Engineer: The site on chloramphenicol 3-O phosphotransferase from Pseudogracilibacillus auburnensis mixes greasy side chains with charged groups and strand backbone that needs hydrogen-bond partners. How does a 65-residue minibinder cover the first without stranding the others?

The target sequence is: MNLGVDHFMKMTPENYQPGIGLRPGGERPGLEPIIMQVYKAMYESIAAHSRQGINVVVDVEHHDSYSAPRRILLTCARILRKYPVVFVGVHCPIGEIMKRRKDTWGTGYAKNGAIPESVKRWQHYVHILGIYDLEVVTSIMSSDECAHLIHQKLRDLPSQTAFQLIRDME

The starting binder is: GIIQIILPENPDQSKKVMKEIEKAAKKLIKKLEKNKKKRIVDMSMRYDPKTKILTITIITDDDDN

This is the structural model for those sequences.
Amino acid sequence: MNLGVDHFMKMTPENYQPGIGLRPGGERPGLEPIIMQVYKAMYESIAAHSRQGINVVVDVEHHDSYSAPRRILLTCARILRKYPVVFVGVHCPIGEIMKRRKDTWGTGYAKNGAIPESVKRWQHYVHILGIYDLEVVTSIMSSDECAHLIHQKLRDLPSQTAFQLIRDME
Amino acid sequence: GIIQIILPENPDQSKKVMKEIEKAAKKLIKKLEKNKKKRIVDMSMRYDPKTKILTITIITDDDDN
């Protein structure tokens, strides 16, 4: 049986799927609690796997630019309080992002020819806190180089991790 | 983009395990560089019993209307 795709998001009808809240004024403020529930469920699942000795690798982003403060990153960091986390900021300059969108989709710009607002807001709000164990820049580093730095960080975990700092900011 | 590595409470620090985690992280970095769309439309969870690594990937779509 191929379980390469999570059924949780697939079971949500498209007309009930929340946006990620990065448009001006939020996409669907009434659906933001669903986003919080999904993030919590996902991180509880990660914790359950970590409790069984499974290593977990994730490309999940967080922001707190919803219609009200949600503190989602703090909540997620608290769920994982028992487990070491290497939190990696993966940066890419906006010019390179637009080039890669063009290479992937043929254009990548908004209908009016501008950089899409969603791209600009993701770039800003995901990284605004700026607390990481490691930061990499993919416009000047290969995927091999980035992965090697992650390997080195895993072998030399700091005494105070990014998630510990985030939890302590309360 | 963001990559996270979550380890168990007593992590296995062997070169083999660390190398497999490195390979999984590389795959996700490559996906992040190809997928610049920001509307979440799916999530993939894939467990590899050989490496004992769970990989979680958010799949996004372009929601620029």
């Amino acid at each position: 049986m191929n379980l390469g795709v999570d059924h949780f998001m697939k079971m949500t009808p498209e007309n009930y799927q929340p946006g990620i809240g990065l448009r001006p004024g939020g996409e669907r403020p009434g659906l933001e609690p669903i986003i919080m529930q999904v993030y919590k469920a996902m991180y509880e699942s990660i914790a359950a796997h970590s409790r069984q000795g499974i290593n977990v690798v994730v490309d999940v982003e967080h922001h707190d630019s919803y219609s009200a403060p949600r503190r989602i990153l703090l909540t997620c960091a608290r769920i994982l309080r028992k487990y070491p986390v290497v939190f990696v900021g993966v940066h890419c300059p906006i010019g390179e992002i637009m080039k890669r969108r063009k290479d992937t989709w043929g254009t990548g710009y908004a209908k009016n020819g501008a950089i899409p607002e969603s791209v600009k807001r993701w770039q800003h709000y995901v990284h605004i806190l700026g607390i990481y164990d490691l930061e990499v820049v993919t416009s000047i580093m290969s995927s091999d180089e980035c992965a090697h730095l992650i390997h080195q960080k895993l072998r030399d975990l700091p005494s105070q991790t990014a998630f510990q700092l985030i939890r302590d900011m309360e | 983009g963001i990559i996270q590595i979550i380890l168990p409470e007593n992590p296995d620090q062997s070169k083999k395990v660390m190398k497999e985690i490195e390979k999984a992280a590389k795959k996700l970095i490559k996906k992040l560089e190809k997928n610049k769309k920001k509307r979440i439309v799916d999530m993939s969870m894939r467990y590899d019993p050989k490496t004992k690594i769970l990989t979680i990937t958010i799949i996004t779509d372009d929601d620029d209307n």

Analyst: Its first strand pairs with target strands on both sides, its third strand adds further pairing, and its helix lies against a target helix. All structures and binding effects here are computed, not measured. Each variant is compared with the parent, the best design so far.

Engineer: What does Leu7Lys+Glu33Asp do?

Analyst: It is predicted to bind worse. Binder Lys7, just past the first strand, keeps leucine's contacts with target Pro84 and Leu154 and adds a hydrogen bond to the latter's backbone. In the binder helix, Asp33 keeps the salt bridge to target Arg100. With both sets of contacts preserved, the cause is unclear.

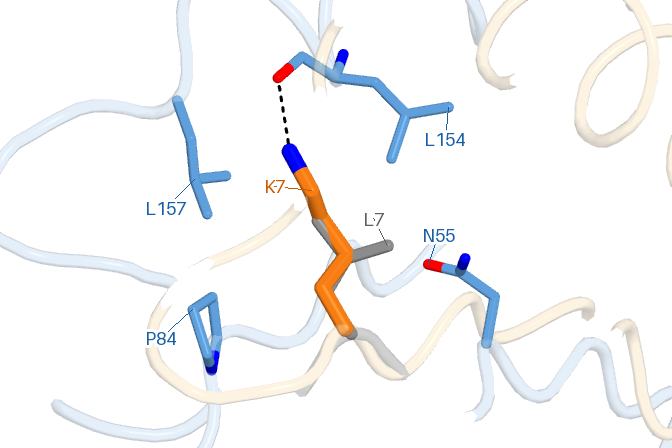
Leu7Lys near target Pro84 and Leu154, with the old side chain gray, the new one orange and target residues blue. These views use one predicted model apiece and draw its polar contacts as dashes; the text goes by what most predictions agree on, which may be fewer bonds.

Engineer: And Ile2Glu+Glu33Met?

Analyst: The predicted effect is positive, and this becomes the parent. In the first strand, binder Glu2 retains isoleucine's packing on target Phe87, Val126 and Tyr132 while adding hydrogen bonds to His62 and Tyr132. Binder Met33 gives up the salt bridge to target Arg100 but bonds to it through the backbone and lies against Thr138 and Ser143. Glutamate plausibly suits a partly polar pocket, though either substitution could be responsible.

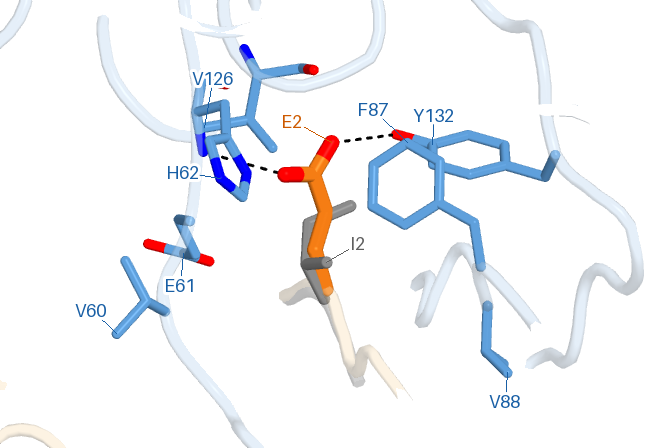
Ile2Glu among target His62, Phe87, Val126 and Tyr132.

Engineer: What about Glu2Phe+Asp63Ile?

Analyst: That is predicted to weaken binding. Binder Phe2 reaches target Val60 and His127 but forfeits the hydrogen bonds to His62 and Tyr132, and binder Gln4 loses its bond to target Val60. In the binder's tail, Ile63 rests on target Arg23 and Pro24, where aspartate made little contact. The ring may crowd its pocket.

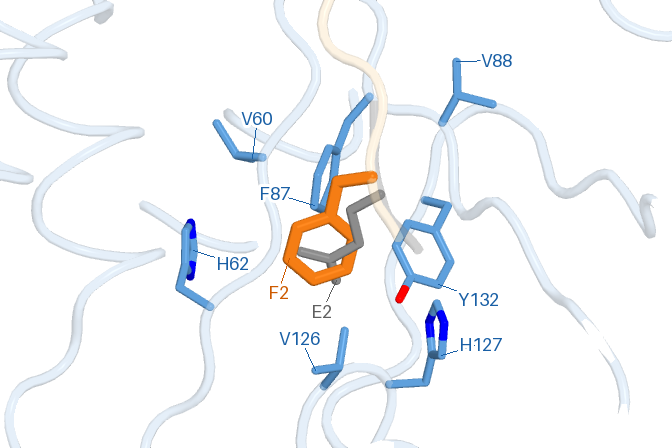
Glu2Phe beside target Val60, His62, His127 and Tyr132.

Engineer: How does Leu7Ile+Ala25Trp fare?

Analyst: It is predicted to bind far worse. No reliable arrangement of the complex emerges, so there are no new contacts to read. Binder Ala25 faces target Ile150 in the parent, and tryptophan may not fit between the helices, though branching at binder position 7 could also matter.

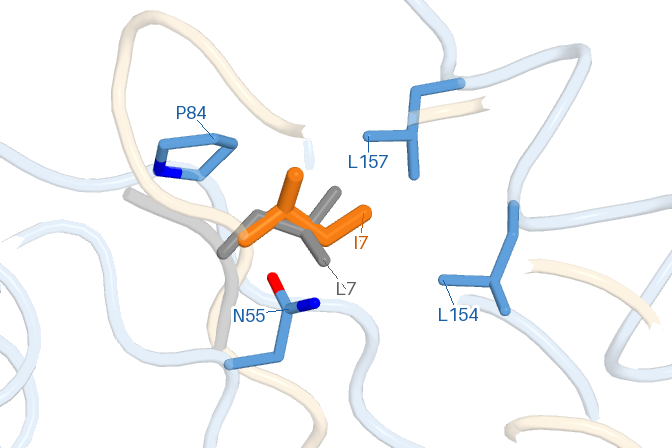
Leu7Ile with target Asn55, Pro84, Leu154 and Leu157.

Engineer: And Ile29Trp+Leu32Arg, in the binder helix?

Analyst: The predicted effect is strongly negative. Binder Trp29 still touches target Val90 and Cys146, exchanging Ser143 for Val136. Binder Arg32 leaves target Val90 for salt bridges with Asp59 and Glu61. Meanwhile binder Ala25 loses target Ile150, suggesting that the added bulk unseats the helix.

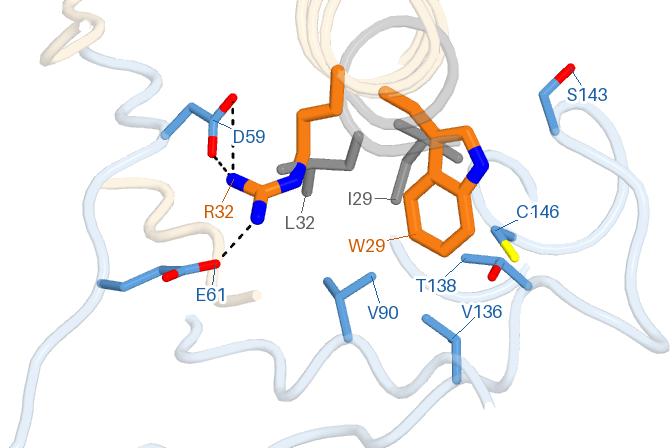
Ile29Trp+Leu32Arg near target Asp59, Glu61, Val90 and Cys146.

Engineer: What happens with Lys52Asn+Ile53Tyr?

Analyst: It is predicted to diminish binding sharply. In the third strand, binder Asn52 keeps the backbone pairing with target Asn55 and adds a bond to Gly53, while binder Tyr53 presses on target Asn55 and Val57, which isoleucine only grazed. Farther along, binder Thr57 and Ile58 lose hydrogen bonds to target Asp59, so gains at one end may loosen the other.

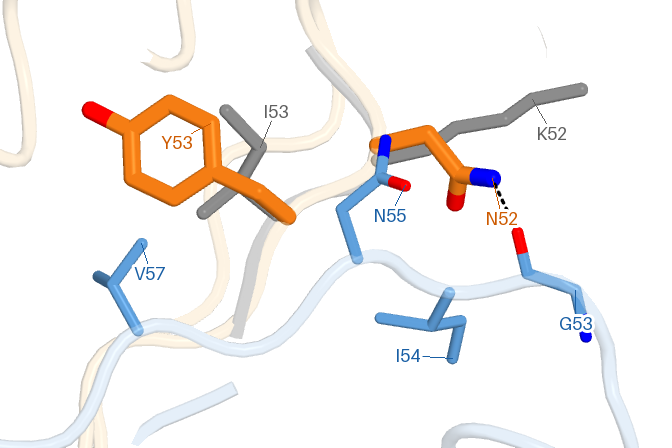
Lys52Asn+Ile53Tyr alongside target Gly53, Ile54, Asn55 and Val57.

Engineer: What about Ala24Leu+Ile29Pro?

Analyst: This variant is predicted to bind much worse. Binder Leu24, like alanine, hardly reaches target Val57. Binder Pro29 loses isoleucine's packing on target Val90, Ser143 and Cys146. Proline lacks the amide hydrogen a helix needs, and distortion would fit the loss of binder Glu22's bond to target His151.

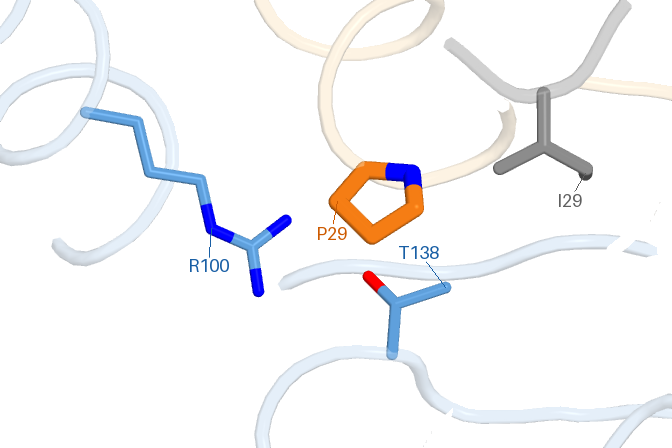
Ile29Pro near target Arg100 and Thr138, with the old binder overlaid on the new pose.

Engineer: And Ala24Tyr+Asp62Ile?

Analyst: It is predicted to weaken binding. Even tyrosine at binder position 24 only brushes target Val57. In the tail, binder Ile62 loses aspartate's salt bridge to target Arg101 and its contact with Trp105. Removing that charge pair is a plausible cost, though the tyrosine may contribute.

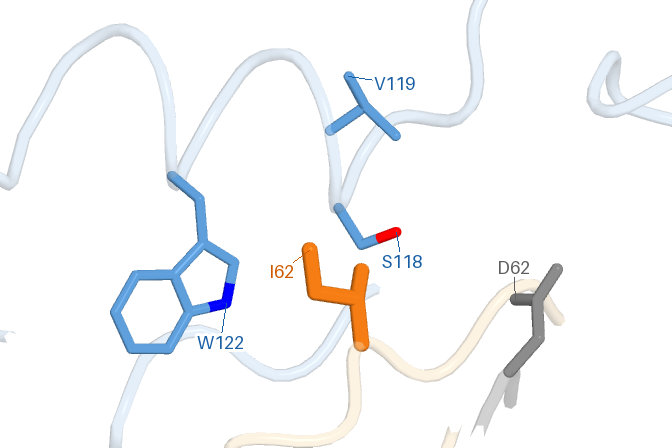
Asp62Ile near target Ser118, Val119 and Trp122, with the old binder overlaid on the new pose.

Engineer: What does Pro11Ile+Asn35Leu do?

Analyst: Predicted binding is essentially unchanged, so the parent stays. Both are binder loop positions that had little contact. Ile11 finds no lasting partner, and Leu35 bonds to target Arg100 only through its backbone. Neither greasy side chain appears to find a pocket.

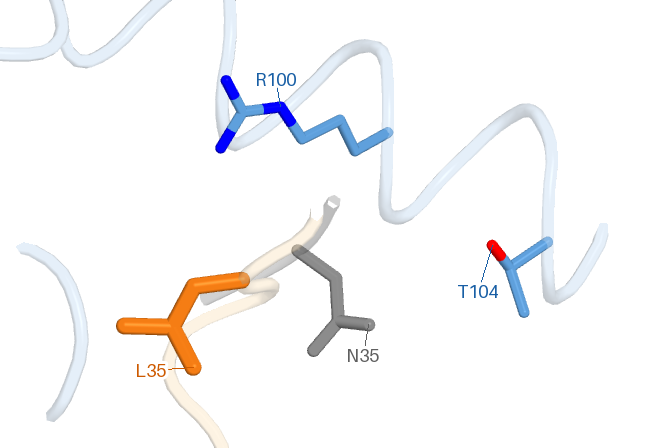
Asn35Leu beside target Arg100 and Thr104.

Engineer: And Lys19Ile+Leu54Tyr?

Analyst: The predicted effect is about neutral. Binder Ile19, in the helix, loses lysine's faint contact with target His151. Binder Tyr54 preserves leucine's strand pairing and packing on target His49 and Val56, adding a hydrogen bond to Ser45. There seems to be room for a ring, without a net reward.

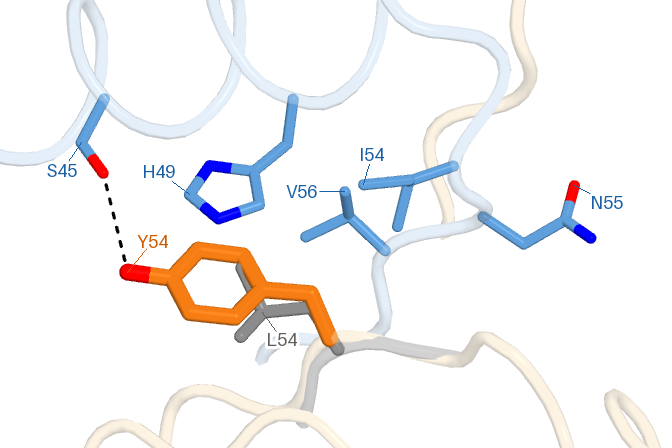
Leu54Tyr near target Ser45, His49 and Val56.

Engineer: How about Ile40Val+Arg46Ser?

Analyst: It is predicted to boost binding and becomes the parent. Both sit in the binder's second strand, where position 40 only skims the target around Gly19 and position 46 has no steady partner, before or after. Nearby, binder Asp42 gains a hydrogen bond to target His7, and binder Met45 packs on target Phe8. Smaller side chains may let this strand settle, but their own contacts do not explain the gain.

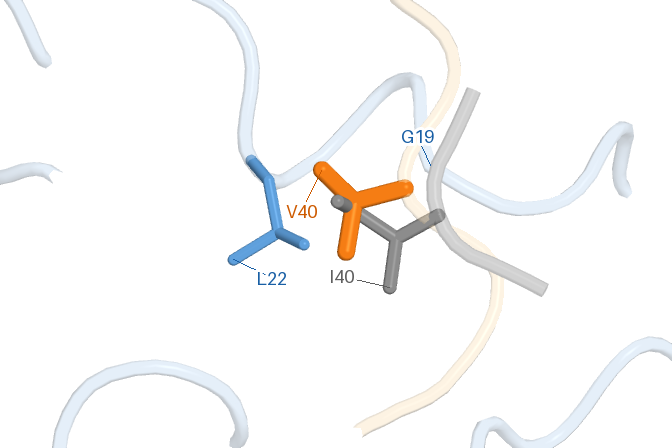
Ile40Val near target Gly19 and Leu22.

Engineer: What about Gln4Val+Tyr47Phe?

Analyst: The predicted effect is large and negative. Binder Val4 keeps the first strand's pairing with target Val58 but cannot make glutamine's side-chain hydrogen bond to the backbone of target Val60. Neighbouring binder Ile5 loses target Ile150 and Leu154. Binder Phe47 touches target Ile54 just as tyrosine did, which casts suspicion on position 4.

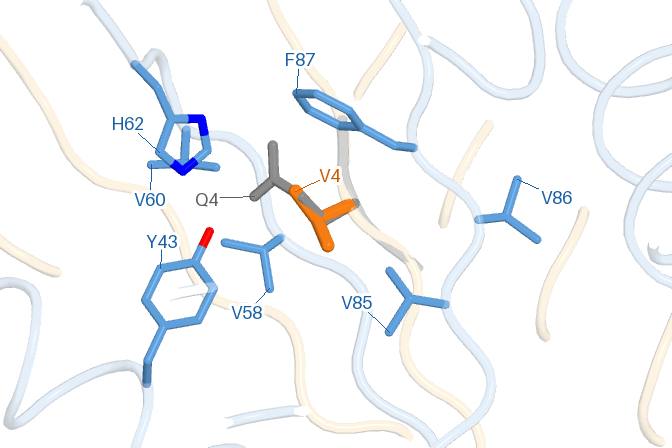
Gln4Val among target Tyr43, Val58, Val60 and Phe87.

Engineer: And Gln4Val+Ile6Val?

Analyst: This too is predicted to bind far worse. Binder Val4 packs on target Val58, Val60, Phe87 and Phe163, yet again lacks glutamine's hydrogen bond. Binder Val6 loses side-chain contact with target Val56. Two large losses sharing Gln4Val suggest that greasy contact cannot replace glutamine's reach and polar tip.

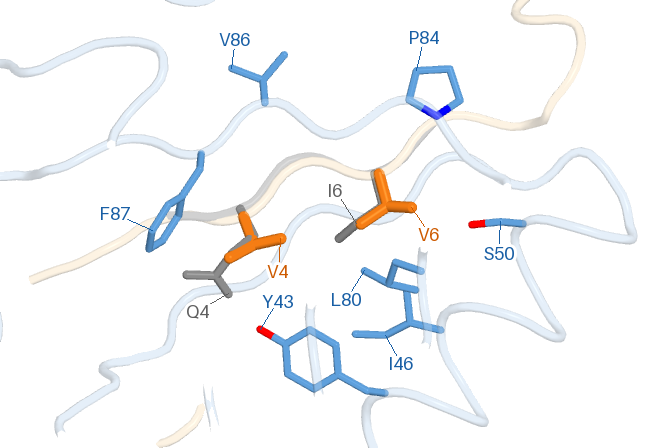
Gln4Val+Ile6Val with target Tyr43, Ile46, Leu80 and Phe87.

Engineer: What does Leu32Gln+Ile53Val do?

Analyst: It is predicted to diminish binding. Binder Gln32 still meets target Val90, but sets a polar amide against a hydrocarbon. Binder Val53 stays marginal, like isoleucine, and binder Met45 loses target Phe8. Both polar replacements of Leu32 occur in variants predicted to be weaker, though neither is isolated.

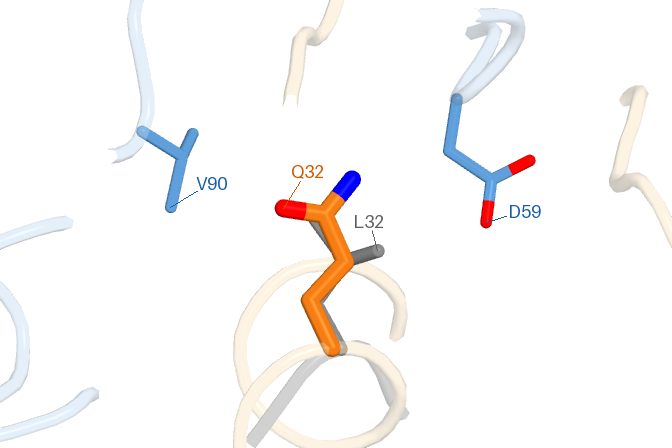
Leu32Gln beside target Asp59 and Val90.

Engineer: And Ile6Val+Met18Leu?

Analyst: It is predicted to bind about as well as the parent. Binder Val6 gives up packing on target Val56 but keeps Ile46, Leu80, Val85 and the strand pairing. In the helix, binder Leu18 retains target His151 and Leu154 and adds Arg155. Tolerance of Ile6Val here further implicates Gln4Val in the earlier loss.

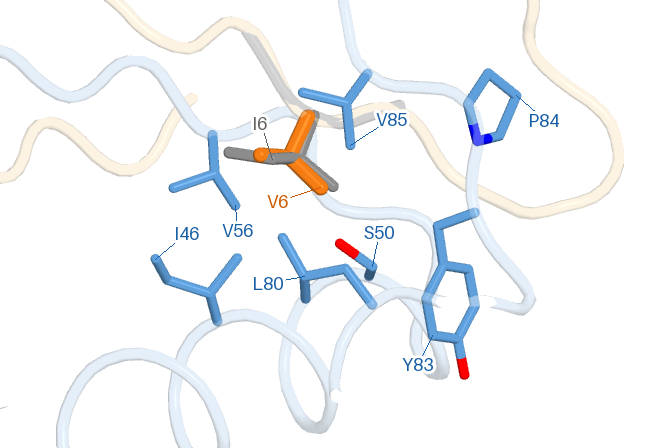
Ile6Val among target Ile46, Val56, Leu80 and Val85.

Engineer: What about Glu2Met+Lys36Pro?

Analyst: No clear change in binding is predicted. Binder Met2 fills the same pocket without hydrogen bonds to target His62 or Tyr132, so those bonds look dispensable, and an unbranched, flexible shape may matter more. Binder Gln4 switches its hydrogen bond from target Val60 to Tyr43. In the loop, binder Pro36 moves from target Trp105 to Arg100 and Arg101.

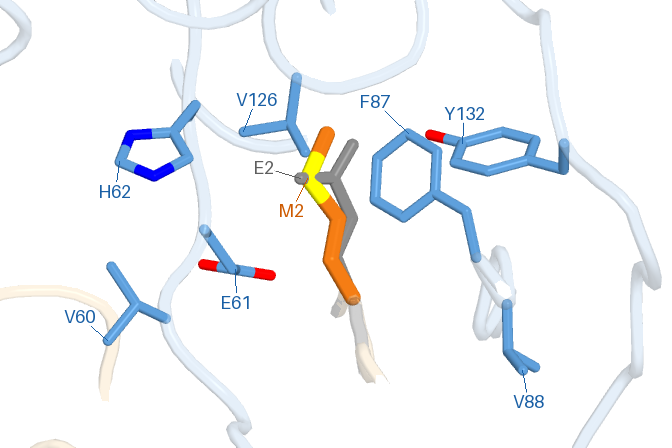
Glu2Met among target His62, Phe87, Val126 and Tyr132.

Engineer: How does Glu9Ile+Val17Asn fare?

Analyst: It is predicted to weaken binding greatly, and the binder shifts position. Binder Ile9 leaves target Tyr83 and takes over the pairing with Pro84, while binder Glu2 replaces Gly1 opposite target Val90. Binder Asn17, like valine, scarcely touches target Asn55. The new hydrophobic loop residue may pull the first strand out of register.

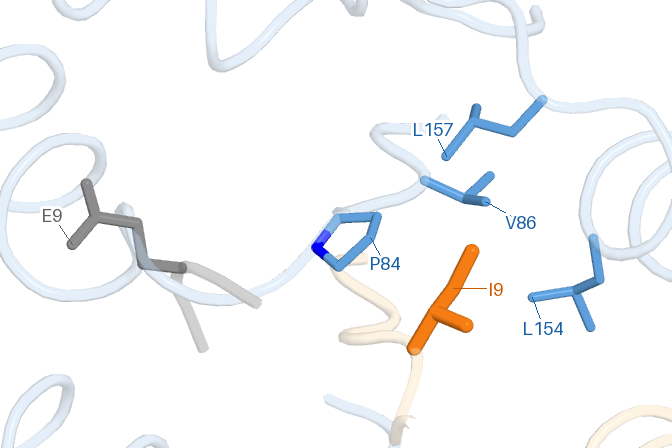
Glu9Ile near target Pro84, Val86, Leu154 and Leu157, with the old binder overlaid on the new pose.

Engineer: And Ile21Lys+Leu54Val?

Analyst: The predicted effect is heavily negative. Binder Lys21 keeps isoleucine's contacts with target Asn55 and Leu154 and adds a hydrogen bond to Asn55. Binder Val54 retains its pairing and packing, also touching target Ile54, but binder Ile5 loses target Ile150. Partly burying a charge could be the cost, as could shortening Leu54.

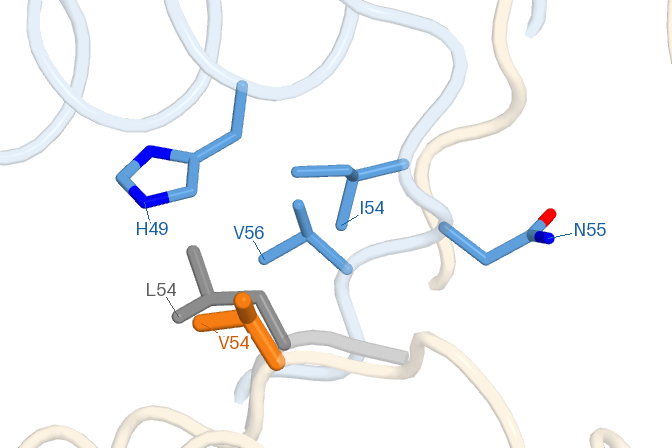
Leu54Val beside target His49, Ile54, Asn55 and Val56.

Engineer: What about Lys36Arg+Pro49Glu?

Analyst: Predicted binding stays about level. Binder Arg36 trades target Trp105 for Arg100 and Arg101, where a backbone hydrogen bond may offset the like charges. Binder Glu49, in another loop, loses proline's slight contact with target Met1. Both positions seem permissive.

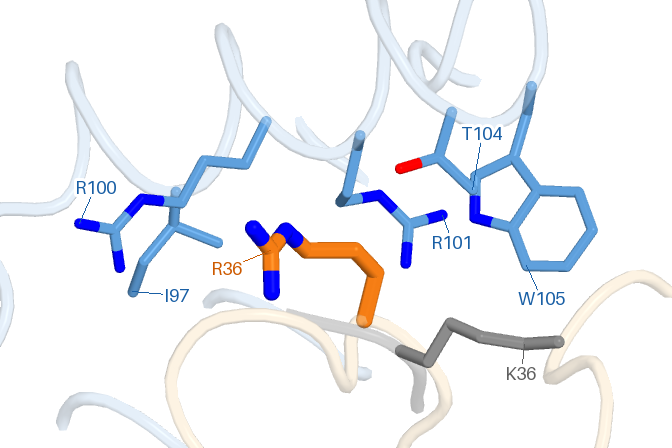
Lys36Arg near target Arg100, Arg101 and Trp105.

Engineer: Which design comes out best overall?

Analyst: The one carrying Ile2Glu+Glu33Met+Ile40Val+Arg46Ser. It is predicted to bind better than the start, with a confidently modelled interface.

Its sequence is: GEIQIILPENPDQSKKVMKEIEKAAKKLIKKLMKNKKKRVVDMSMSYDPKTKILTITIITDDDDN

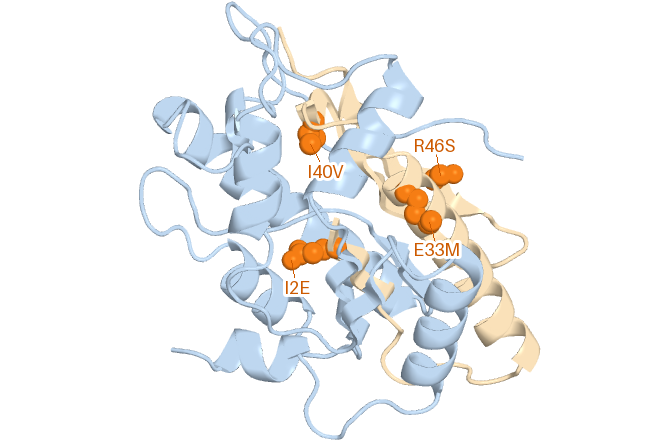
The final complex, with the target pale blue, the binder pale orange and side chains that differ from the start as orange spheres.

Engineer: So what does this target want from a binder?

Analyst: The predictions favor keeping the binder's first and third strands paired in register, with the caveat that every substitution comes with a partner. In the first strand, they favor flexible glutamate or methionine at position 2, glutamine at 4, and aliphatic side chains at 3, 5 and 6. The third strand accepts leucine or tyrosine at 54.

On the binder helix, they favor small Ala25 facing target Ile150, and hydrophobic Ile21, Ile29 and Leu32. Binder Met33, Val40 and Ser46 belong to the variants predicted to bind better, while loop positions 11, 35, 36 and 49 look tolerant.

They disfavor tryptophan or proline on the helix's contact face, polar groups replacing its hydrophobic residues, valine at 4, and a greasy residue at 9. Extra salt bridges or hydrogen bonds do not reliably help when the surrounding strand and helix lose their fit.